# Sequence changes in an antibody Fv against a DUF1805 domain-containing protein

The target is a DUF1805 domain-containing protein from an unclassified Candidatus Omnitrophota bacterium.

Target sequence: MVLEHKMLKVGSKTVEAICFKIGAKNLIAIRGRRGYVMCGYLDIKTADKFNEAAVIVSGVSTISGMIKGRVFNLSSEAKKLGIYKNQPIRDVLKIIA

Starting Fv, VH and VL, each numbered sequentially: VH: EVQLQQSGAELVKPGASVKLSCTASGFSDGLHQIHWVKQRPEKGLEWIGRINTLFDEIKYDPKFQDKATITADTSSNTAYLQLSSLTSEDTAVYYCAGEKNFHLAYWGQGTTLTVSS VL: DIQMTQSPASLSASVGETVTITCRASGNIDNKLAWYQQKQGKSPQLLVYNANNLADGVPSRFSGSGSGTQYSLKINSLQPEDFGSYYCQHSKDFPWTFGGGTKLEIK

In silico complex, binder last:
């Protein structure tokens, strides 16, 4: 399957996840109401330019792998939400949902 | 092709325990939200509970809280339903079901449990 | 806990007829409702999700509708393979309760 799309319940709220097989690595993203988590293709400088709460997880190949991962890097707006490096993505999803 | 394959029929005595299994195959990222559903003879469907292995969360319908224990082994893509202190009221078909977008999109073939003295 | 009241409990109809099955929720479920078909001796199968979206492979003679607390499944031009039991289920909050079911029989 080239594109995987899921809705995930986080507490009483919902996030939306995709995994797109685009080349050697998968493009993976999970978006919520307040921000998003993305694979290593994300440029933090671009996220900061647009004032977006963005979080990077590196070295993941699946949506489940991303959810079980930890924050590799993050934008300024993500820091304002209380997100920090090495934080479990499961906790990030509760913040951005 | 996705499948949920359940363990075979069980005939057990009252007071015993049983552990039913449900193995998922064909899912590219595995199956991480697995539900258990009970159907007694000539009765409707009853939701027992759900395990969510992405968040290590288990939820039960309160009426099954002291009867059922749901576990999973993610390395084998297998979920389990353990039923304890069996009585005739536990005689039923038990289904496992896989969640997609908050609905039960995938169903196992069911396991018939008969509790008989 | 949200309770689902499904009606009718049983229904007899002829091939070619149109039937409607309803579910009422005891609280707003915000279109988080699914319909399942269960043929005799078989597992349930998803027909409709999010109140009005057909699952893959489901014939267009099936349709779901409703909002808030009131939902319906409509089957146009009944075919022999449509006879069996039908269940609604909400997924708004745990527990994900089912309706009591509707047995659809050939007249």
């Amino acid at each position: 399957m080239v594109l995987e799309h899921k809705m995930l319940k986080v507490g009483s709220k919902t996030v939306e996840a995709i995994c797109f097989k685009i080349g050697a690595k998968n493009l993976i993203a999970i978006r919520g109401r307040r921000g998003y988590v993305m694979c290593g293709y994300l440029d933090i400088k671009t996220a900061d330019k647009f004032n977006e709460a963005a979080v990077i997880v590196s070295g993941v190949s699946t949506i489940s792998g991303m959810i079980k991962g930890r924050v590799f890097n993050l934008s300024s707006e993500a820091k304002k939400l209380g997100i920090y490096k090495n934080q479990p993505i499961r906790d990030v999803l509760k913040i951005i949902a | 092709e996705v499948q949920l394959q359940q363990s075979g029929a069980e005939l057990v005595k009252p007071g015993a325990s049983v552990k039913l299994s449900c193995t998922a195959s064909g899912f590219s990222d595995g199956l991480h939200q697995i539900h258990w559903v009970k159907q007694r003879p000539e009765k409707g469907l009853e939701w027992i509970g759900r395990i969510n292995t992405l968040f290590d969360e288990i939820k039960y319908d309160p009426k099954f809280q002291d009867k059922a224990t749901i576990t999973a082994d993610t390395s084998s893509n297998t979920a389990y339903l353990q039923l304890s202190s069996l009585t005739s009221e536990d005689t039923a078909v038990y289904y496992c079901a896989g969640e997609k977008n908050f609905h039960l999109a995938y169903w196992g073939q069911g396991t018939t449990l008969t509790v008989s003295s | 806990d949200i309770q689902m009241t499904q009606s009718p409990a049983s229904l007899s109809a002829s091939v070619g007829e149109t039937v409607t099955i309803t579910c009422r929720a005891s609280g707003n479920i915000d279109n988080k409702l699914a319909w399942y078909q269960q043929k005799q001796g078989k597992s349930p199968q998803l027909l409709v999700y999010n109140a009005n979206n057909l699952a893959d492979g489901v014939p267009s003679r099936f349709s779901g509708s409703g909002s808030g607390t009131q939902y319906s499944l409509k089957i146009n031009s009944l075919q022999p393979e449509d006879f069996g039991s039908y269940y609604c289920q909400h997924s708004k909050d745990f527990p994900w309760t089912f309706g009591g079911g509707t047995k659809l029989e050939i007249k």

Every structure and every outcome below was computed, with binding judged from modelled complexes rather than measured.

## VH Phe102→Tyr

Phe102 in CDR-H3 packed against target Met7, Leu8, Lys9 and Thr14. This variant kept the aromatic ring and added a hydroxyl. It ranked lower than the reference, which stayed unchanged. The model gave no trustworthy placement for Tyr102, so its contacts are unknown. One possible reason is that the added polarity suited this largely greasy contact poorly.

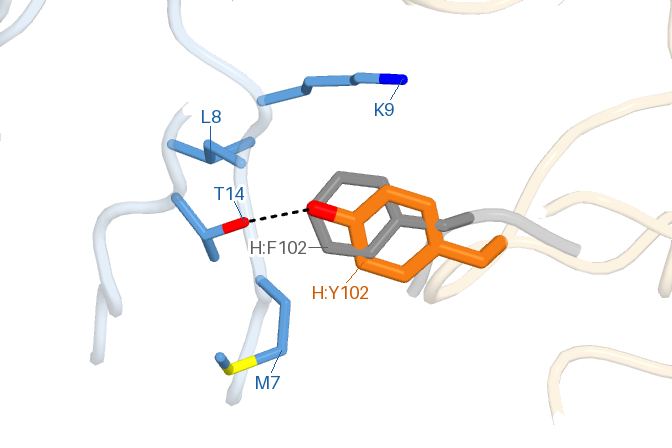
VH Phe102→Tyr beside target Met7, Leu8, Lys9 and Thr14, with the old side chain in gray, the new one in orange and the target in blue. Only one of the repeated predictions is pictured each time, with dashes for its possible hydrogen bonds; some don't hold up in repeat predictions, and the text doesn't count them.

## VH Asp29→Val with Gln33→Leu

Both changes fell in CDR-H1. Asp29 formed a salt bridge with target Lys6, hydrogen-bonded to Thr62 and Ser64, and also sat near the like-charged Glu4. Gln33 had no steady target contact. The pair was predicted to be severely damaging, and the reference was kept. Neither new residue could be placed reliably. Valine has no charge and cannot replace the salt bridge or side-chain hydrogen bonds, which probably contributed, though the two changes were never separated.

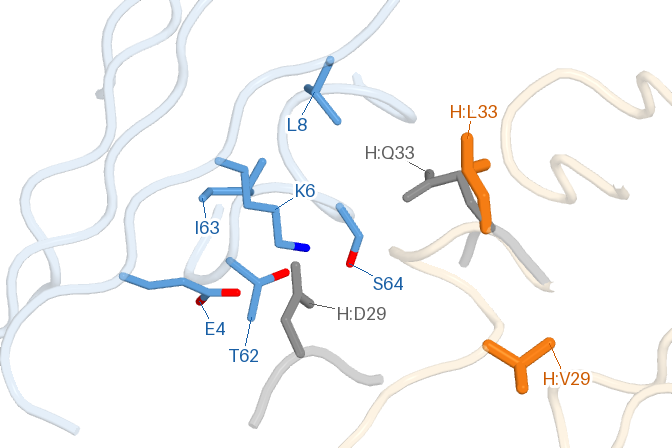
VH Asp29→Val and Gln33→Leu laid onto the reference pose, near target Glu4, Lys6, Leu8, Thr62, Ile63 and Ser64.

## VH Lys100→Tyr and Asn101→Arg with VL Lys32→Glu

In CDR-H3, Asn101 packed on target Met7 and its side chain hydrogen-bonded to that residue's backbone. Neither its neighbor Lys100 nor VL Lys32 in CDR-L1 had a steady target contact. The triple variant was a poorer predicted binder than the reference, so none of its changes was carried forward. With no dependable pose, the contacts cannot explain the result. Replacing Asn101 with a larger, charged residue may have cost its contact with Met7, but the other two changes cannot be ruled out.

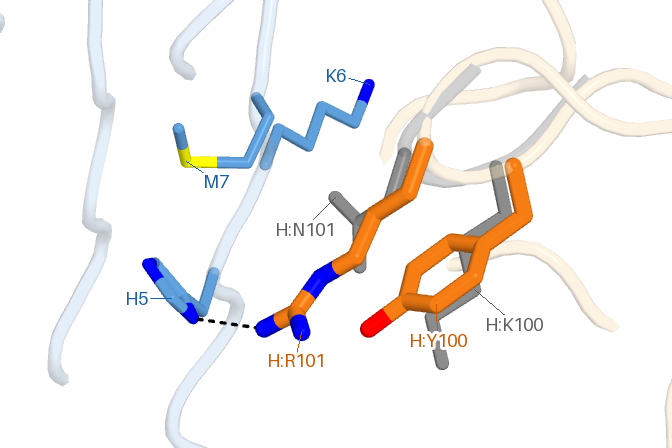
VH Lys100→Tyr and Asn101→Arg near target His5, Lys6 and Met7.

## VH Leu54→His

Leu54 in CDR-H2 packed on target Ser64 and Ile67, while its backbone hydrogen-bonded to Arg90. The variant was expected to reduce affinity, and the reference stood. His54 had no well-defined predicted position. Histidine is more polar than leucine, which may have made it a weaker partner for Ile67.

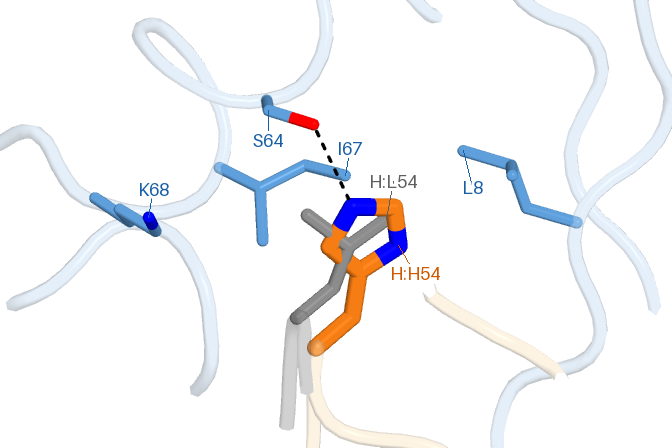
VH Leu54→His near target Leu8, Ser64, Ile67 and Lys68.

## VH Leu54→Lys, Phe55→Tyr and Asn101→Ser

Here Leu54 was changed again, this time with two others. Its neighbor Phe55 packed on target Ile67, Arg90 and Leu93, and Asn101 held Met7 as described above. The combination ranked far lower than the reference and was dropped. None of the three new residues had a reliable modelled position. A charged lysine in place of greasy Leu54 is a plausible contributor, but the individual effects remain unknown.

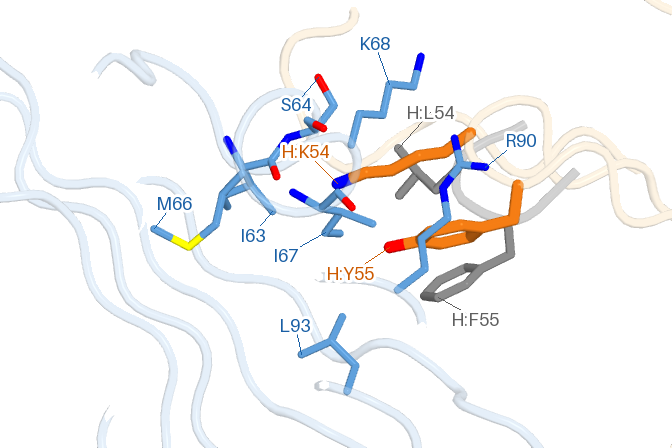
VH Leu54→Lys and Phe55→Tyr laid onto the reference pose, near target Ile63, Ser64, Met66, Ile67, Lys68, Arg90 and Leu93.

## VH Asp29→Glu with Phe102→Gly

Glutamate kept the negative charge of Asp29, which engaged target Lys6, Thr62 and Ser64, but lengthened the side chain. Glycine removed the Phe102 side chain that covered Met7, Leu8, Lys9 and Thr14. Together the changes were predicted to weaken binding greatly, leaving the reference in place. No firm pose emerged for either residue. The loss of the whole Phe102 side chain offers a likely reason, while the effect of Asp29→Glu alone is unresolved.

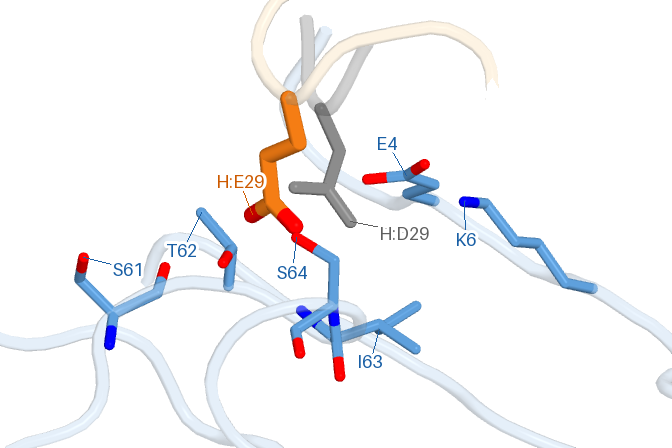
VH Asp29→Glu laid onto the reference pose, near target Glu4, Lys6, Ser61, Thr62, Ile63 and Ser64.

## VH Leu54→Ile

This was a single change between two greasy residues of equal size, at the position that packed on target Ser64 and Ile67. The variant ranked much lower, and Leu54 was retained. The model was unsure where Ile54 sat. Since size and polarity barely changed, side-chain shape is the remaining candidate, though no contact confirms it.

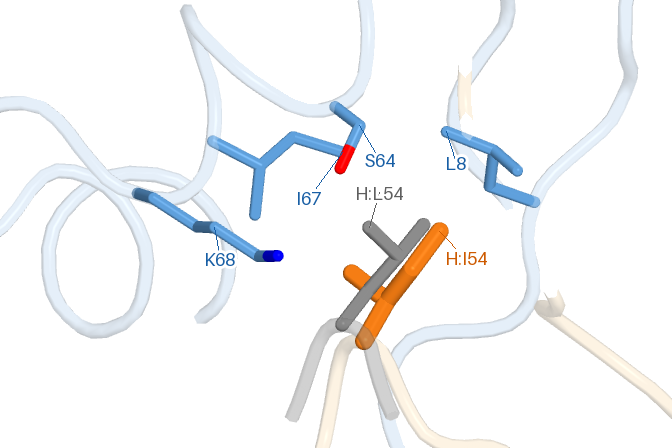
VH Leu54→Ile near target Leu8, Ser64, Ile67 and Lys68.

## VH His32→Tyr

His32 in CDR-H1 packed on target Ser64. Tyrosine is also aromatic, but larger. The variant was predicted to bind more weakly than the reference, and His32 stayed. Tyr32 could not be positioned with confidence, so crowding by the bigger side chain is only a possibility.

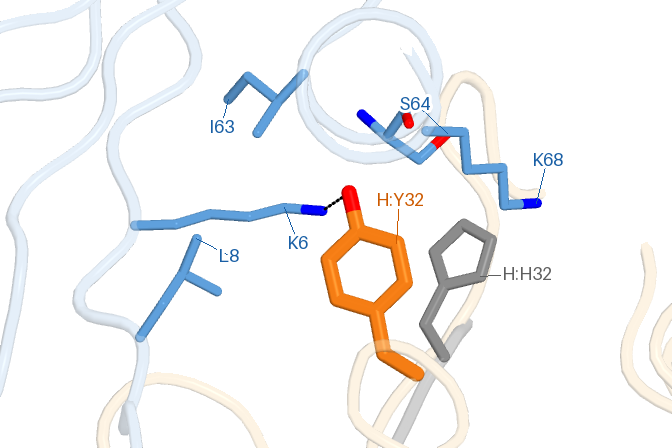
VH His32→Tyr near target Lys6, Leu8, Ile63, Ser64 and Lys68.

## VH Phe102→Gln

This variant replaced the aromatic Phe102, still packed on target Met7, Leu8, Lys9 and Thr14, with a polar, uncharged side chain. It was a poorer predicted binder, and the reference did not change. Gln102 lacked a credible pose. As with Phe102→Tyr, added polarity at a mostly greasy contact is a reasonable explanation.

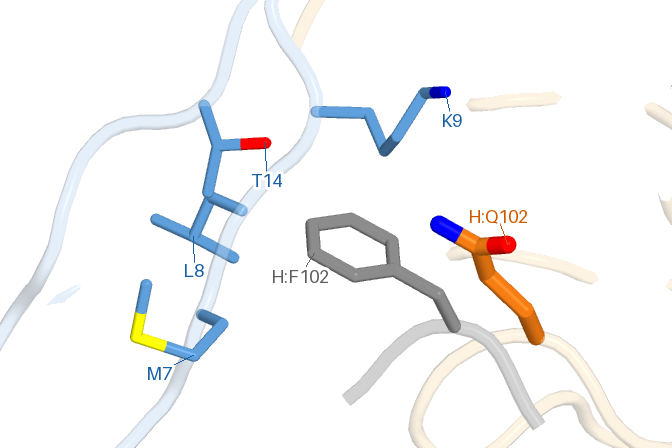
VH Phe102→Gln near target Met7, Leu8, Lys9 and Thr14.

## VH Lys100→Tyr and Phe102→Ile with VL Lys32→Glu

Lys100 and VL Lys32 still had no steady target contacts, whereas Phe102 covered Met7, Leu8, Lys9 and Thr14. Two of these changes had appeared earlier alongside Asn101→Arg; here Asn101 was left alone and Phe102 became a smaller, greasy residue.

The variant ranked far higher and became the new reference, carrying all three changes forward. Ile102 kept all four of the old contacts, Tyr100 packed on target Lys6, and VL Glu32 formed a salt bridge with target Lys9. Salt bridges from Asp29 to Lys6 and from Asp56 to Arg90 disappeared. The new opposite-charge pairing with Lys9 probably helped, but the gain belongs to the set, not to any one change.

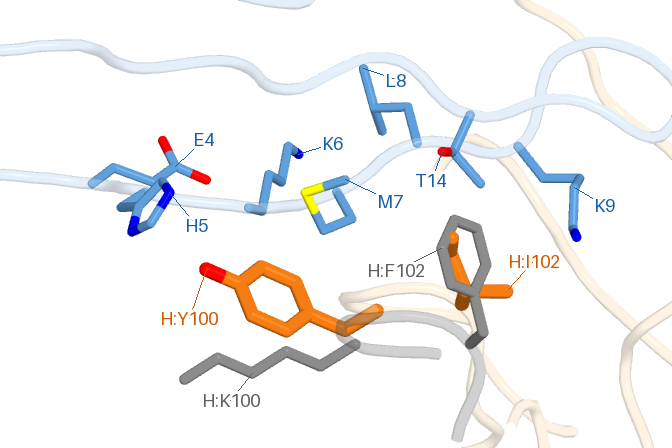
VH Lys100→Tyr and Phe102→Ile near target Glu4, His5, Lys6, Met7, Leu8, Lys9 and Thr14.

## VH Ile102→Asp with VL Lys92→Glu and Phe94→Thr

Ile102 packed on target Met7, Leu8, Lys9 and Thr14. In CDR-L3, Lys92 made slight contact with Lys9 and Ser12, and Phe94 just reached Gly11. The triple variant was predicted to be strongly damaging, so the reference kept all three original residues. None of the replacements was confidently placed. Putting a charged aspartate where Ile102 met greasy residues is a likely problem, although the VL changes may have contributed.

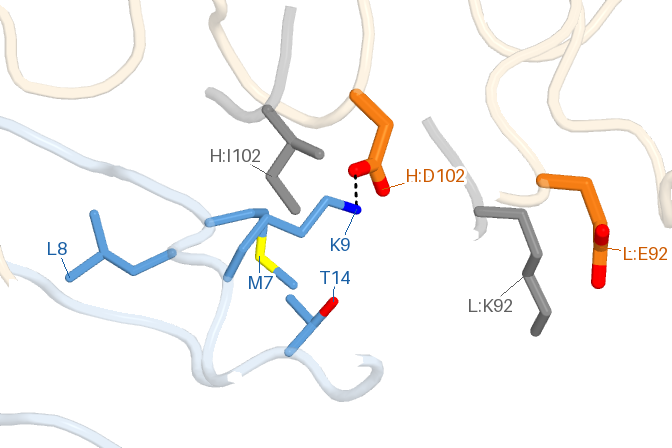
VH Ile102→Asp and VL Lys92→Glu near target Met7, Leu8, Lys9 and Thr14.

## VH Leu54→Ile in the new reference

The earlier single change was repeated in the updated design, where Leu54 packed on target Ser64, Ile67 and Lys68. It was again expected to reduce affinity, and Leu54 remained. This time Ile54 was clearly placed: it kept Ser64 and Ile67 and made a backbone hydrogen bond to Arg90, but lost Lys68. Contacts from Asp29 to Ser64 and from Phe55 to Val10 also vanished. The different shape of isoleucine may have disturbed this packing.

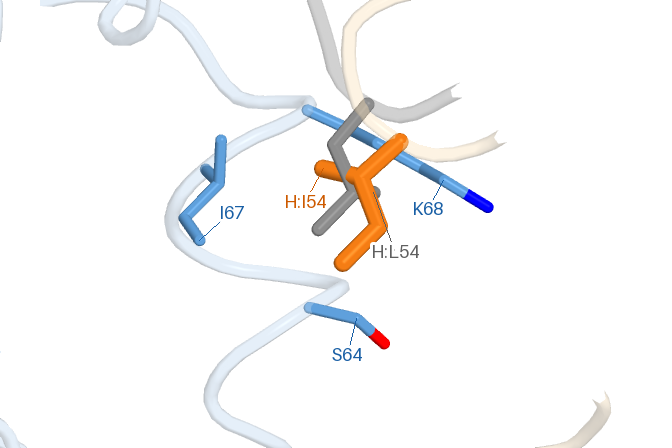
VH Leu54→Ile near target Ser64, Ile67 and Lys68.

## VH Asp56→Phe with VL Phe94→Tyr

Asp56 in CDR-H2 no longer had a steady target contact, and VL Phe94 only grazed Gly11. The variant ranked higher than the reference, and both changes were carried forward. Phe56 packed on target Arg90, while VL Tyr94 touched Gly11 and Ser12 lightly. Phe55 lost its packing on target Lys94. The larger aromatic surface against Arg90 is the clearest candidate for the gain, but the pair was not separated.

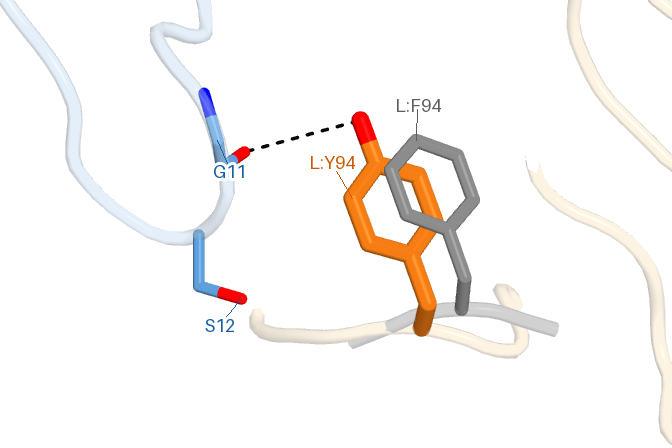
VL Phe94→Tyr near target Gly11 and Ser12.

## VH Asn52→Asp

Asn52 in CDR-H2 made only marginal contact with target Lys9. This change kept nearly the same size but introduced a negative charge. Alone, it was predicted to be advantageous, and Asp52 joined the reference. Its contact with Lys9 remained marginal, and Asp29 lost a hydrogen bond to the Ser64 backbone. The contacts therefore do not account for the gain, though a favorable charge near Lys9 may have helped.

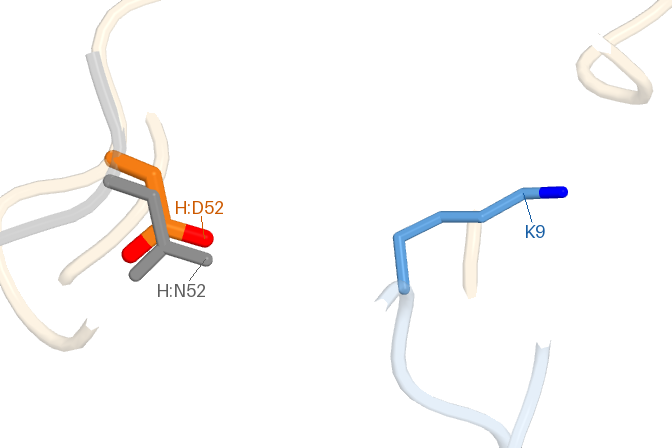
VH Asn52→Asp near target Lys9.

## VH Gln33→Arg, Phe56→Asp and Ile102→Phe

Two of these changes restored starting residues. Phe56 packed on target Arg90, Ile102 packed on Met7, Leu8 and Lys9, and Gln33 had no steady target contact. The variant was predicted to bind far more weakly, and the reference was kept. No new side chain had a secure pose. Losing the aromatic contact with Arg90 may have mattered, but the three effects cannot be divided.

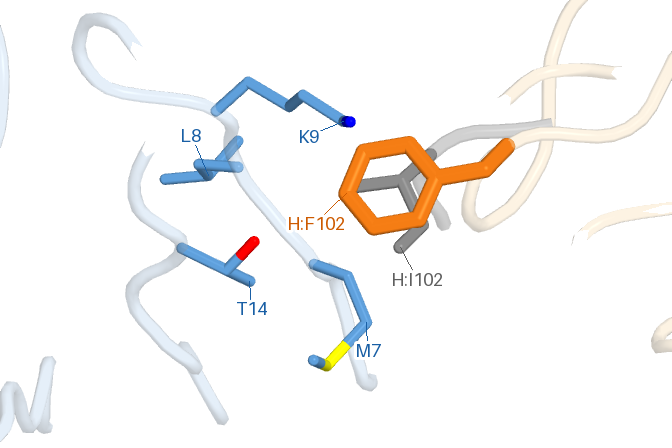
VH Ile102→Phe near target Met7, Leu8, Lys9 and Thr14.

## The final design

The best design combined VH Asn52→Asp, Asp56→Phe, Lys100→Tyr and Phe102→Ile with VL Lys32→Glu and Phe94→Tyr. It ranked far higher than the starting Fv, with a confidently modelled interface.

Final Fv, VH and VL: VH: EVQLQQSGAELVKPGASVKLSCTASGFSDGLHQIHWVKQRPEKGLEWIGRIDTLFFEIKYDPKFQDKATITADTSSNTAYLQLSSLTSEDTAVYYCAGEYNIHLAYWGQGTTLTVSS VL: DIQMTQSPASLSASVGETVTITCRASGNIDNELAWYQQKQGKSPQLLVYNANNLADGVPSRFSGSGSGTQYSLKINSLQPEDFGSYYCQHSKDYPWTFGGGTKLEIK

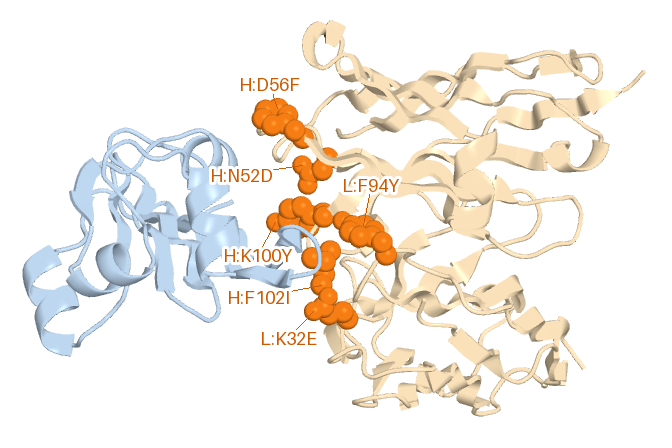
The whole final complex, with the target in pale blue, the binder in pale orange and the side chains that differ from the start as orange spheres.

## What this target wants from a binder

The predictions favor a greasy center flanked by polar and charged contacts. At VH 54, keep leucine: isoleucine lost in both backgrounds and histidine lost alone. Phe55 covers target Val10, Ile67, Arg90 and Leu93, and its only replacement, tyrosine, failed within a group.

At VH 102, favor a greasy side chain without added polarity. Tyrosine and glutamine each lost alone, and glycine and aspartate lost in combinations. Isoleucine appeared in the successful set, but its advantage over phenylalanine was never isolated.

Keep Asp29 for Thr62 and Ser64, Asn101 for the Met7 backbone, and His32 beside Ser64. The evidence is firmest for His32, where tyrosine lost alone; changes at the other two were tested only in groups.

Around the edges, the predictions favor an aromatic residue at VH 56 against Arg90, tyrosine at VH 100 near Glu4 and Lys6, and glutamate at VL 32 to pair with Lys9. These came from combined changes, so their separate values remain uncertain. Aspartate at VH 52 has support as a single change, though its contacts leave the reason open. Above all, avoid placing polar or charged groups at VH 54 or 102.